Side-chain swaps in a minibinder against chromophore lyase CpcT/CpeT

The target is the chromophore lyase CpcT/CpeT from Cyanobacteriota.

Target sequence: MSMLGVSWLSDKREENMNDAMILASWLAGEFSSFKQTLDNPRIHPHIRIFFRPLPFEFFEGVGFYSEQVYDYDPWHPHHQNVHRIFAQGDNVFVENYALKDKDLYTGSGSDLEILKTITPESIELRNGCAIIFQREGDKFVGQVEPGNKCLIPRKDGRMTYLKSEVEVTENIWISRDTGFDVDTDEKVWGSTTGLLKFEKVQNFAHELPKNCQIK

Starting binder, the first template: MEKTLEELQAIFDENPNDLDALKELLAEVEAIVKEYFGEDDYQEHQGFFVYILRQITAIEIARQ

Computed backbone of the complex, before any changes:
Amino acid sequence: MSMLGVSWLSDKREENMNDAMILASWLAGEFSSFKQTLDNPRIHPHIRIFFRPLPFEFFEGVGFYSEQVYDYDPWHPHHQNVHRIFAQGDNVFVENYALKDKDLYTGSGSDLEILKTITPESIELRNGCAIIFQREGDKFVGQVEPGNKCLIPRKDGRMTYLKSEVEVTENIWISRDTGFDVDTDEKVWGSTTGLLKFEKVQNFAHELPKNCQIK
Amino acid sequence: MEKTLEELQAIFDENPNDLDALKELLAEVEAIVKEYFGEDDYQEHQGFFVYILRQITAIEIARQ
Repeated sequence: MSMLGVSWLSDKREENMNDAMILASWLAGEFSSFKQTLDNPRIHPHIRIFFRPLPFEFFEGVGFYSEQVYDYDPWHPHHQNVHRIFAQGDNVFVENYALKDKDLYTGSGSDLEILKTITPESIELRNGCAIIFQREGDKFVGQVEPGNKCLIPRKDGRMTYLKSEVEVTENIWISRDTGFDVDTDEKVWGSTTGLLKFEKVQNFAHELPKNCQIK
Repeated sequence: MEKTLEELQAIFDENPNDLDALKELLAEVEAIVKEYFGEDDYQEHQGFFVYILRQITAIEIARQ
């Protein structure tokens, strides 16, 4: 005599663990906006993104170093971050950490000897800047944490908060980032850039820890 | 006061084969992308910078 309730509970738990590892495997790679650049090279820059897995021991879990460069200038990244991925309830969280001395780690997406020099002391959590993903069929849809707490300072002295919308499939990353003035809630940046669309051009999923538990 | 992206693009459209004008435009756009490096609302300027450079290169190759 089978206990049907026991069977579906086991399947549900495996499904939740799988979603976090599926998202991690889809993020693990080098991505390029080259096809978007070809559609209108006059305004769409060729950007390359690296999401390079960190060793399991770094977070005792799934972690990434991320680096974004314009293709013509690969030694001057405009973004460098560290991420921690974990499941919580029905969501998958991608935390965002700043690097304290980011210039020391430029090239870590391509050079594992530089990557190895990143330690927990090299980073600090960017409060309010996690992206919270939910599985929707063959994609994950993500938004920055609620509360307008992910702060992006501008060179002119204005402080803004980020609202980010992200969609990830197996080989595609699409995002729209928008910044709003913390005092007035008026949009400051992001609306004219439209969607950024990236395609995976190198796969790093094989570098992920095989036994990471998200729950 | 710095020109808008639309004003810079208009200079390109008025001078698409004028090598001296394009080199001057390239220098002006380069100064902008260096000044505001890392600010996302200048990503289109990054694309335009490379676009101007490729046009200059194409003209120079064609004149060989």

All structures and binding effects described here are computer predictions, not measurements.

The first mutant is Gln9→Leu, in the binder's first helix, where glutamine only grazes the target's Arg42 and Ile43. The modelled interaction gets stronger, and this mutant becomes the template. Leucine touches the same residues just as lightly, so the contacts do not explain the gain, though its greater preference for helices may contribute.

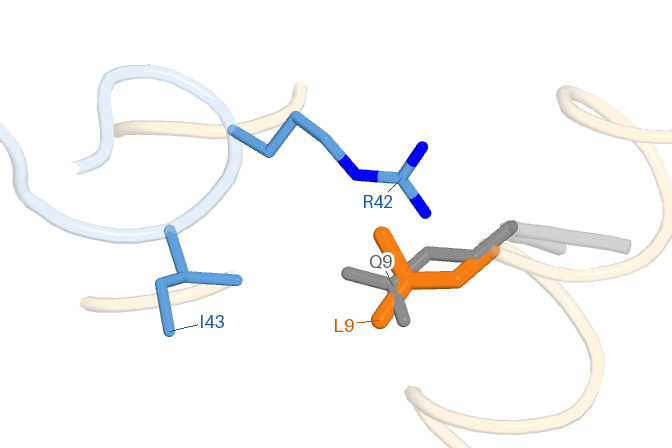
Gln9→Leu beside the target's Arg42 and Ile43, with the old side chain gray, the new one orange and target residues blue. Dashes in these pictures mark polar contacts in a single prediction; the discussion ignores those that don't recur across predictions.

Phe37→His alters a binder loop residue whose ring lies against the target's Tyr70, His76, Pro77 and His78. The modelled interaction is about the same, and the template stays. Histidine keeps the contacts with His76 and His78 and donates or accepts a hydrogen bond at the backbone of His76. The polar contact may make up for the lost packing.

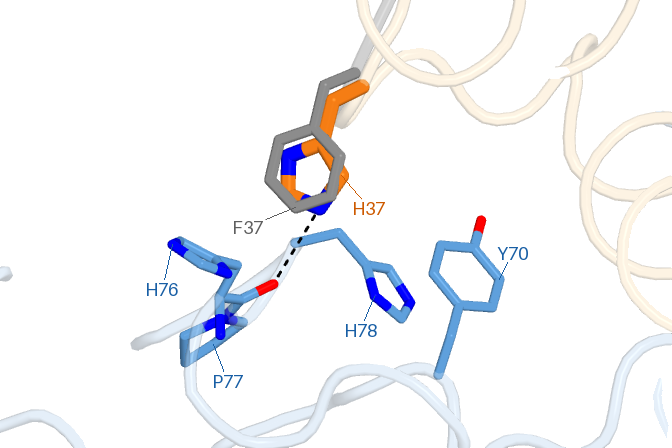
Phe37→His with the target's Tyr70, His76, Pro77 and His78.

Gln46→Glu falls in the binder's third helix, where glutamine rests against the target's Tyr70 and hydrogen-bonds to Tyr72. Little changes in the modelled interaction, so the swap is set aside. Glutamate has nearly the same shape and preserves both contacts, suggesting that fit matters more here than neutrality.

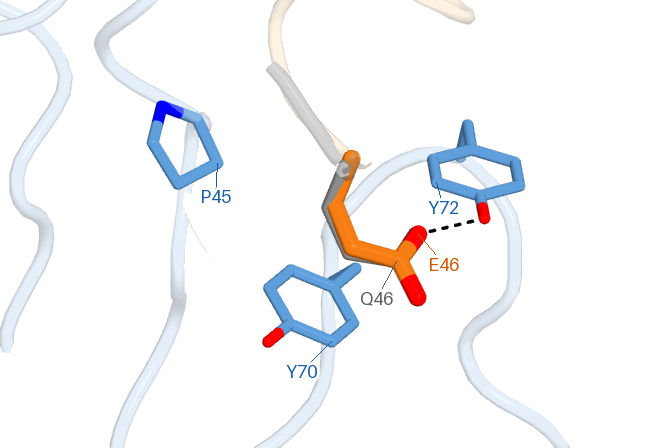
Gln46→Glu with the target's Pro45, Tyr70 and Tyr72.

Phe37→His + Gly47→Ala pairs the earlier loop swap, near the target's His76 and His78, with one in the third helix, where glycine just brushes the target's Pro41, Arg42, His44 and Pro45. The result is a stronger modelled interaction and a new template carrying both swaps. His37 behaves as before, while Ala47 nestles against the target's Ile43, His44 and Pro45. Since histidine alone made no difference, alanine probably supplies the gain, its methyl group filling a small space and steadying the helix.

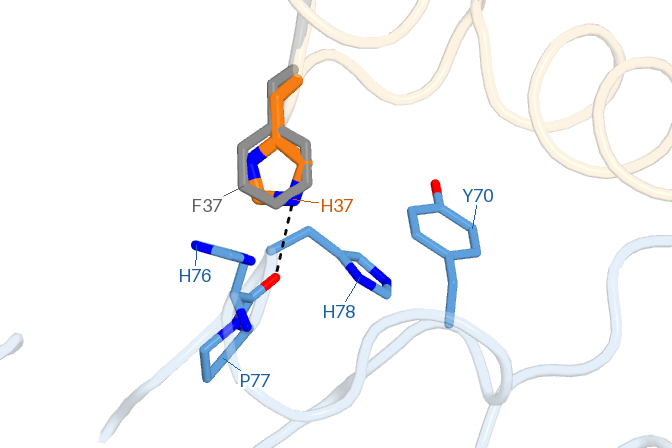
The Phe37→His half of the pair, with the target's Tyr70, His76, Pro77 and His78.

Tyr51→Glu replaces a third-helix ring that leans on the target's Pro41 and Arg42. The modelled interaction gets much weaker, and the template is retained. Glutamate forms a salt bridge with Arg42 but loses Pro41, and the backbone hydrogen bond between binder Phe48 and Arg42 disappears. Complementary charge seems a poor substitute for a broad ring, which may hold this target loop in register with the helix.

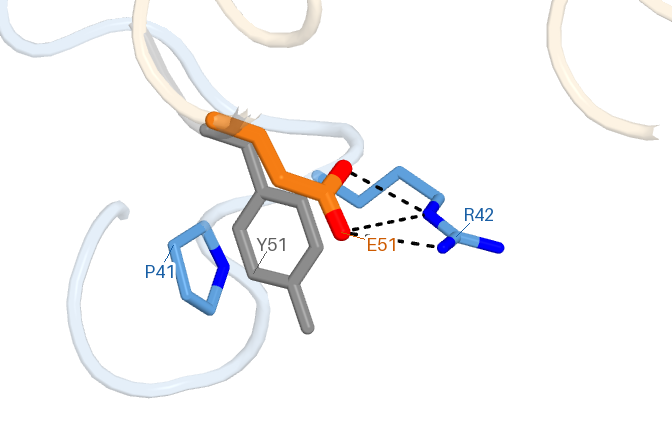
Tyr51→Glu with the target's Pro41 and Arg42.

In Glu35→Lys + Val50→Leu, the first position lies in the second helix and hydrogen-bonds through its backbone to the target's Lys155, while the second, in the third helix, touches the target's Tyr72. Together they weaken the modelled interaction and are dropped. Both new residues keep those contacts, but binder Gln46 no longer lies against Tyr72. The longer leucine may crowd that ring, or the new lysine may be unwelcome near Lys155; this mutant cannot separate the two.

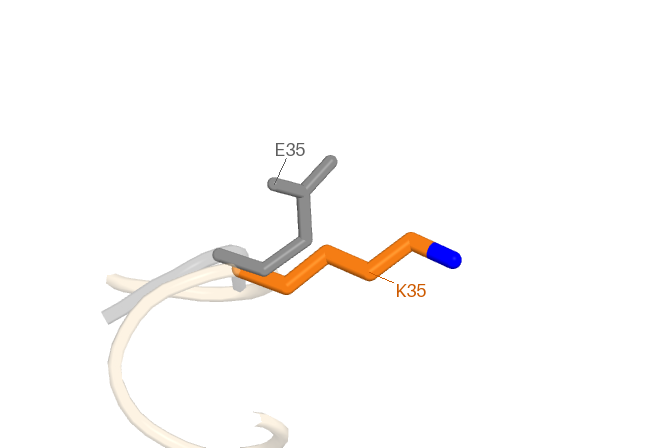
The Glu35→Lys half of the pair, with no target residue close enough to be drawn.

Glu44→Pro sits near the start of the third helix, where glutamate contacts the target's Ile43. Here the modelled interaction strengthens, and proline joins the template. It still touches Ile43, but the preceding binder loop rearranges. Asp41 gains hydrogen bonds to the target's Ser191 and Thr192, while Glu39 and Asp40 give up theirs to the target's Lys155 and His79. Binder Leu9 also settles against the target's Arg42. Proline is well suited to the first turn of a helix, and its rigidity may hold the loop in a more favorable position.

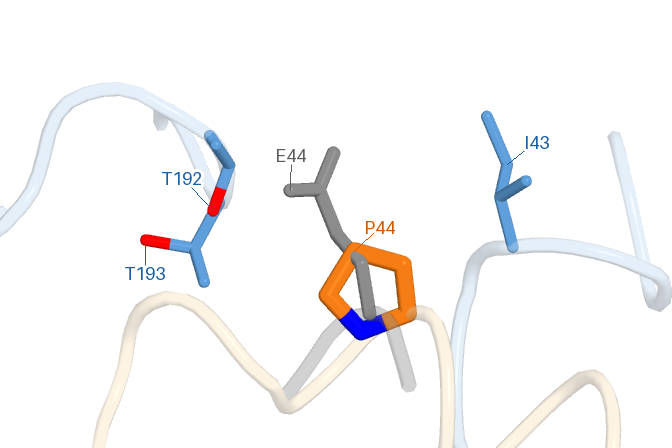
Glu44→Pro with the target's Ile43, Thr192 and Thr193.

Gln46→Lys + Ala47→Met changes neighbors in the third helix. Glutamine contacts the target's Tyr70 and Tyr72, and alanine fits against its Ile43, His44 and Pro45. The modelled interaction becomes far weaker, and neither swap is kept. The binder can no longer be placed reliably on the target, so there are no new contacts to interpret. Methionine may be too large for the space that alanine fills, but lysine could be equally responsible.

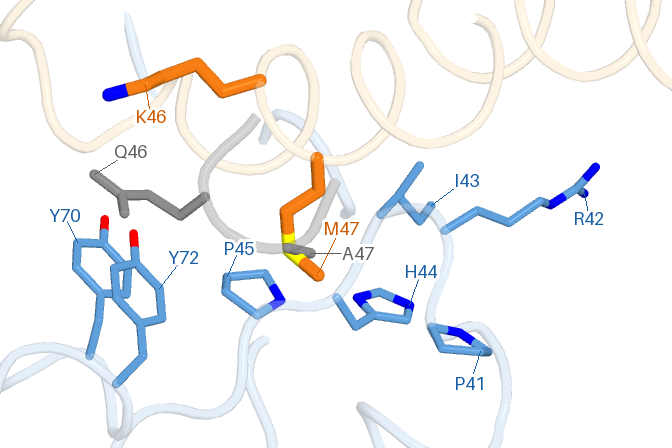
Gln46→Lys + Ala47→Met with the target's Pro41 through Pro45, Tyr70 and Tyr72.

Val33→Phe enlarges a second-helix residue that only skims the target's Tyr72. A weaker modelled interaction follows, leaving the template as it is. Phenylalanine finds no lasting contact with the target, and binder Asp41 loses hydrogen bonds to the target's Ser191 and Thr192. The effect is probably indirect, with the bulky ring disturbing how the binder's helices sit together.

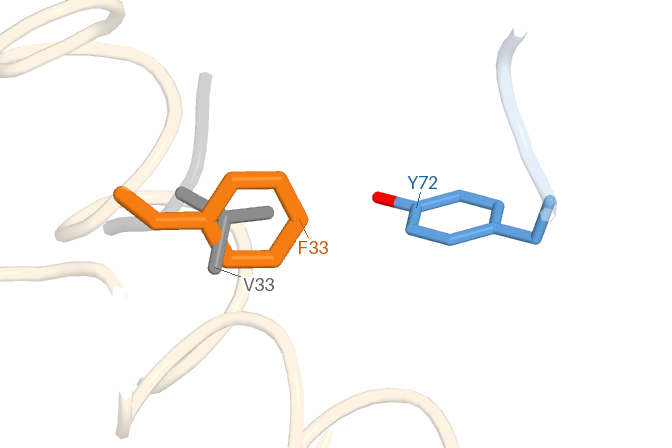
Val33→Phe with the target's Tyr72.

Glu39→Ser + Pro44→Asp replaces a loop glutamate that forms a salt bridge with the target's Arg154, along with the proline touching the target's Ile43. The modelled interaction weakens sharply, and the pair is discarded. Ser39 makes only glancing contact with the target's Tyr70, and Asp44 lies against its Thr193. Binder Asp41 takes up a salt bridge with Arg154 but lets go of the target backbone at Gly190 and Ser191. Losing proline's restraint could explain this shift, although the serine may contribute too.

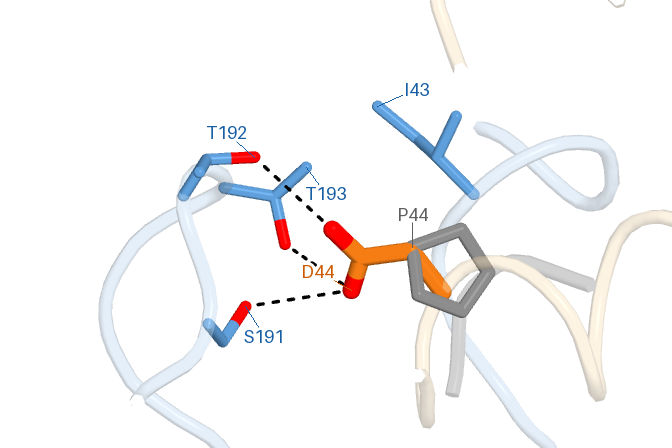
The Pro44→Asp half of the pair, with the target's Ile43, Ser191, Thr192 and Thr193.

Glu39→Tyr changes the same loop position alone, again starting from the salt bridge with the target's Arg154. The modelled interaction holds roughly level, and the template keeps glutamate. Tyrosine spreads across the target's His79, Ile152 and Trp189, and its backbone hydrogen-bonds to Arg154, while binder Asp41 loses some bonds to the target's Ser191 and Thr192. The salt bridge thus appears replaceable, at least when new packing offsets its loss.

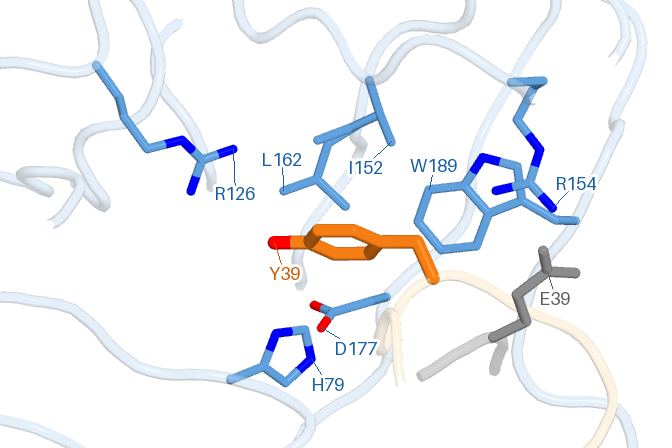
Glu39→Tyr with nearby target residues including His79, Ile152, Arg154 and Trp189.

Glu35→Lys now appears by itself, at the second-helix position whose backbone bonds to the target's Lys155. It leaves the modelled interaction essentially unchanged and is not adopted. Lys35 only brushes Lys155. Binder Glu39 and Asp40 regain hydrogen bonds to the target's Lys155 and His79, as Asp41 loses those to the target backbone at Ser191 and Thr192. This apparently even trade points to Val50→Leu as the likelier liability in the earlier pair, though the template has changed since then.

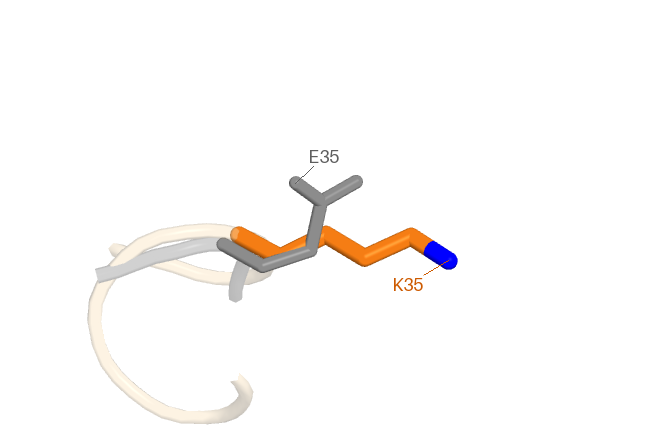
Glu35→Lys, with no target residue near enough to be shown.

Asp40→Pro removes a loop carboxylate that rests on the target's Trp189, close to the like charge of its Asp177. There is no appreciable change in the modelled interaction, so aspartate remains. Proline keeps the contact with Trp189 and eliminates the charge pairing. Either the repulsion costs little, or proline brings an offsetting cost of its own.

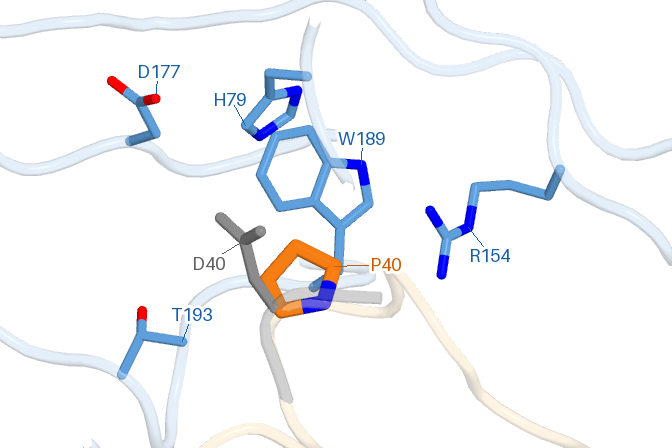
Asp40→Pro with the target's His79, Arg154, Asp177, Trp189 and Thr193.

Gln46→Tyr puts a ring in place of the third-helix glutamine that touches the target's Tyr70 and Tyr72 and hydrogen-bonds to the latter. The modelled interaction turns out much weaker, and the template stands. Tyrosine still meets both target rings, but its hydrogen bond goes to the backbone of the target's Asp73, and binder Asp41 loses bonds to the target's Ser191 and Thr192. Given that glutamate was tolerated, the site seems to want a slender side chain able to bond with Tyr72, and a ring may push the binder out of position.

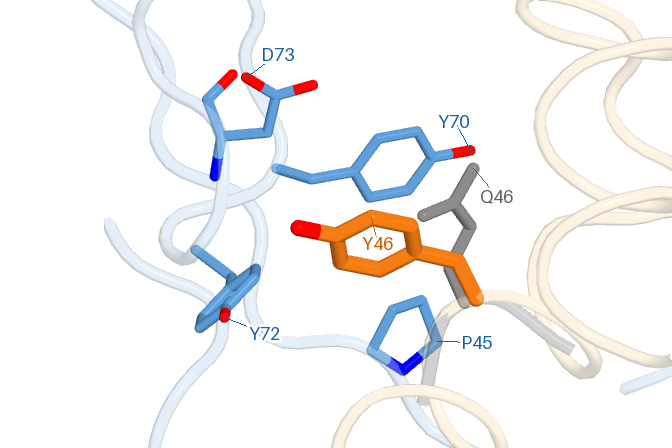
Gln46→Tyr with the target's Pro45, Tyr70, Tyr72 and Asp73.

Pro44→Val + Ala47→Pro moves proline further into the third helix, replacing residues that between them contact the target's Ile43, His44 and Pro45. This greatly weakens the modelled interaction, and the mutant is not kept. No dependable bound arrangement emerges. Proline past the first turn would be expected to disrupt the helix, and valine lacks proline's restraint at the start, but their separate effects are unknown.

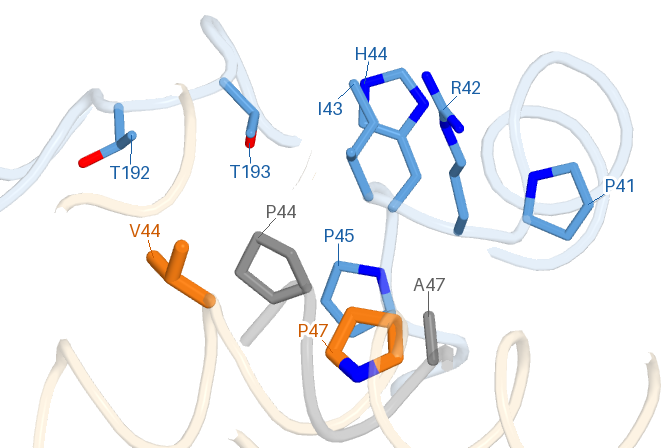
Pro44→Val + Ala47→Pro with the target's Pro41 through Pro45, Thr192 and Thr193.

The best design overall is the template carrying Gln9→Leu + Phe37→His + Glu44→Pro + Gly47→Ala. Its modelled interaction is far stronger than that of the starting binder, and its interface is predicted with confidence.

Final binder: MEKTLEELLAIFDENPNDLDALKELLAEVEAIVKEYHGEDDYQPHQAFFVYILRQITAIEIARQ

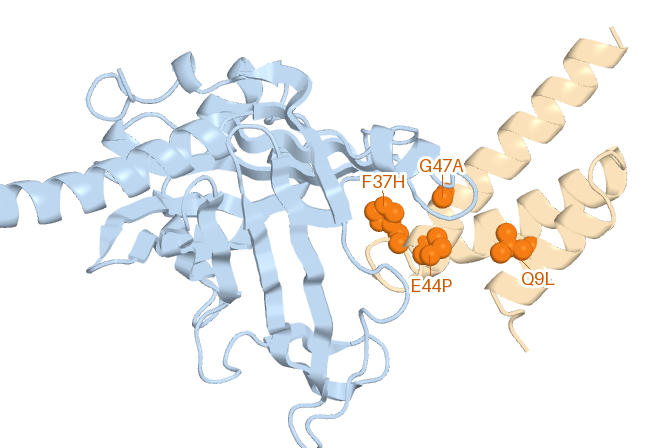
The whole final complex, with the target pale blue, the binder pale orange and the side chains that differ from the start as orange spheres.

The predictions favor a binder whose third helix fits closely against the target's loop from Pro41 to Pro45 and its Tyr70 and Tyr72. On that helix they favor proline at position 44, a slender hydrogen-bonding glutamine or glutamate at 46, a small alanine at 47 and tyrosine's ring at 51, with valine the safer choice at 50. In the first helix, leucine is preferred to glutamine at 9. Binder Asp13 and the backbone of Phe48 engage the target's Arg42, and binder Asp41 bonds to the target's Gly190 through Thr192, though none of the three was varied.

The binder's loop and its approach are more forgiving in these predictions, accepting glutamate or lysine at 35, phenylalanine or histidine at 37, glutamate or tyrosine at 39, and aspartate or proline at 40. They disfavor bulky rings at 33 and 46 and trading the ring at 51 for a salt bridge. With less certainty, because the swaps came in pairs, they also argue against giving up proline at 44 or placing a long side chain or proline at 47.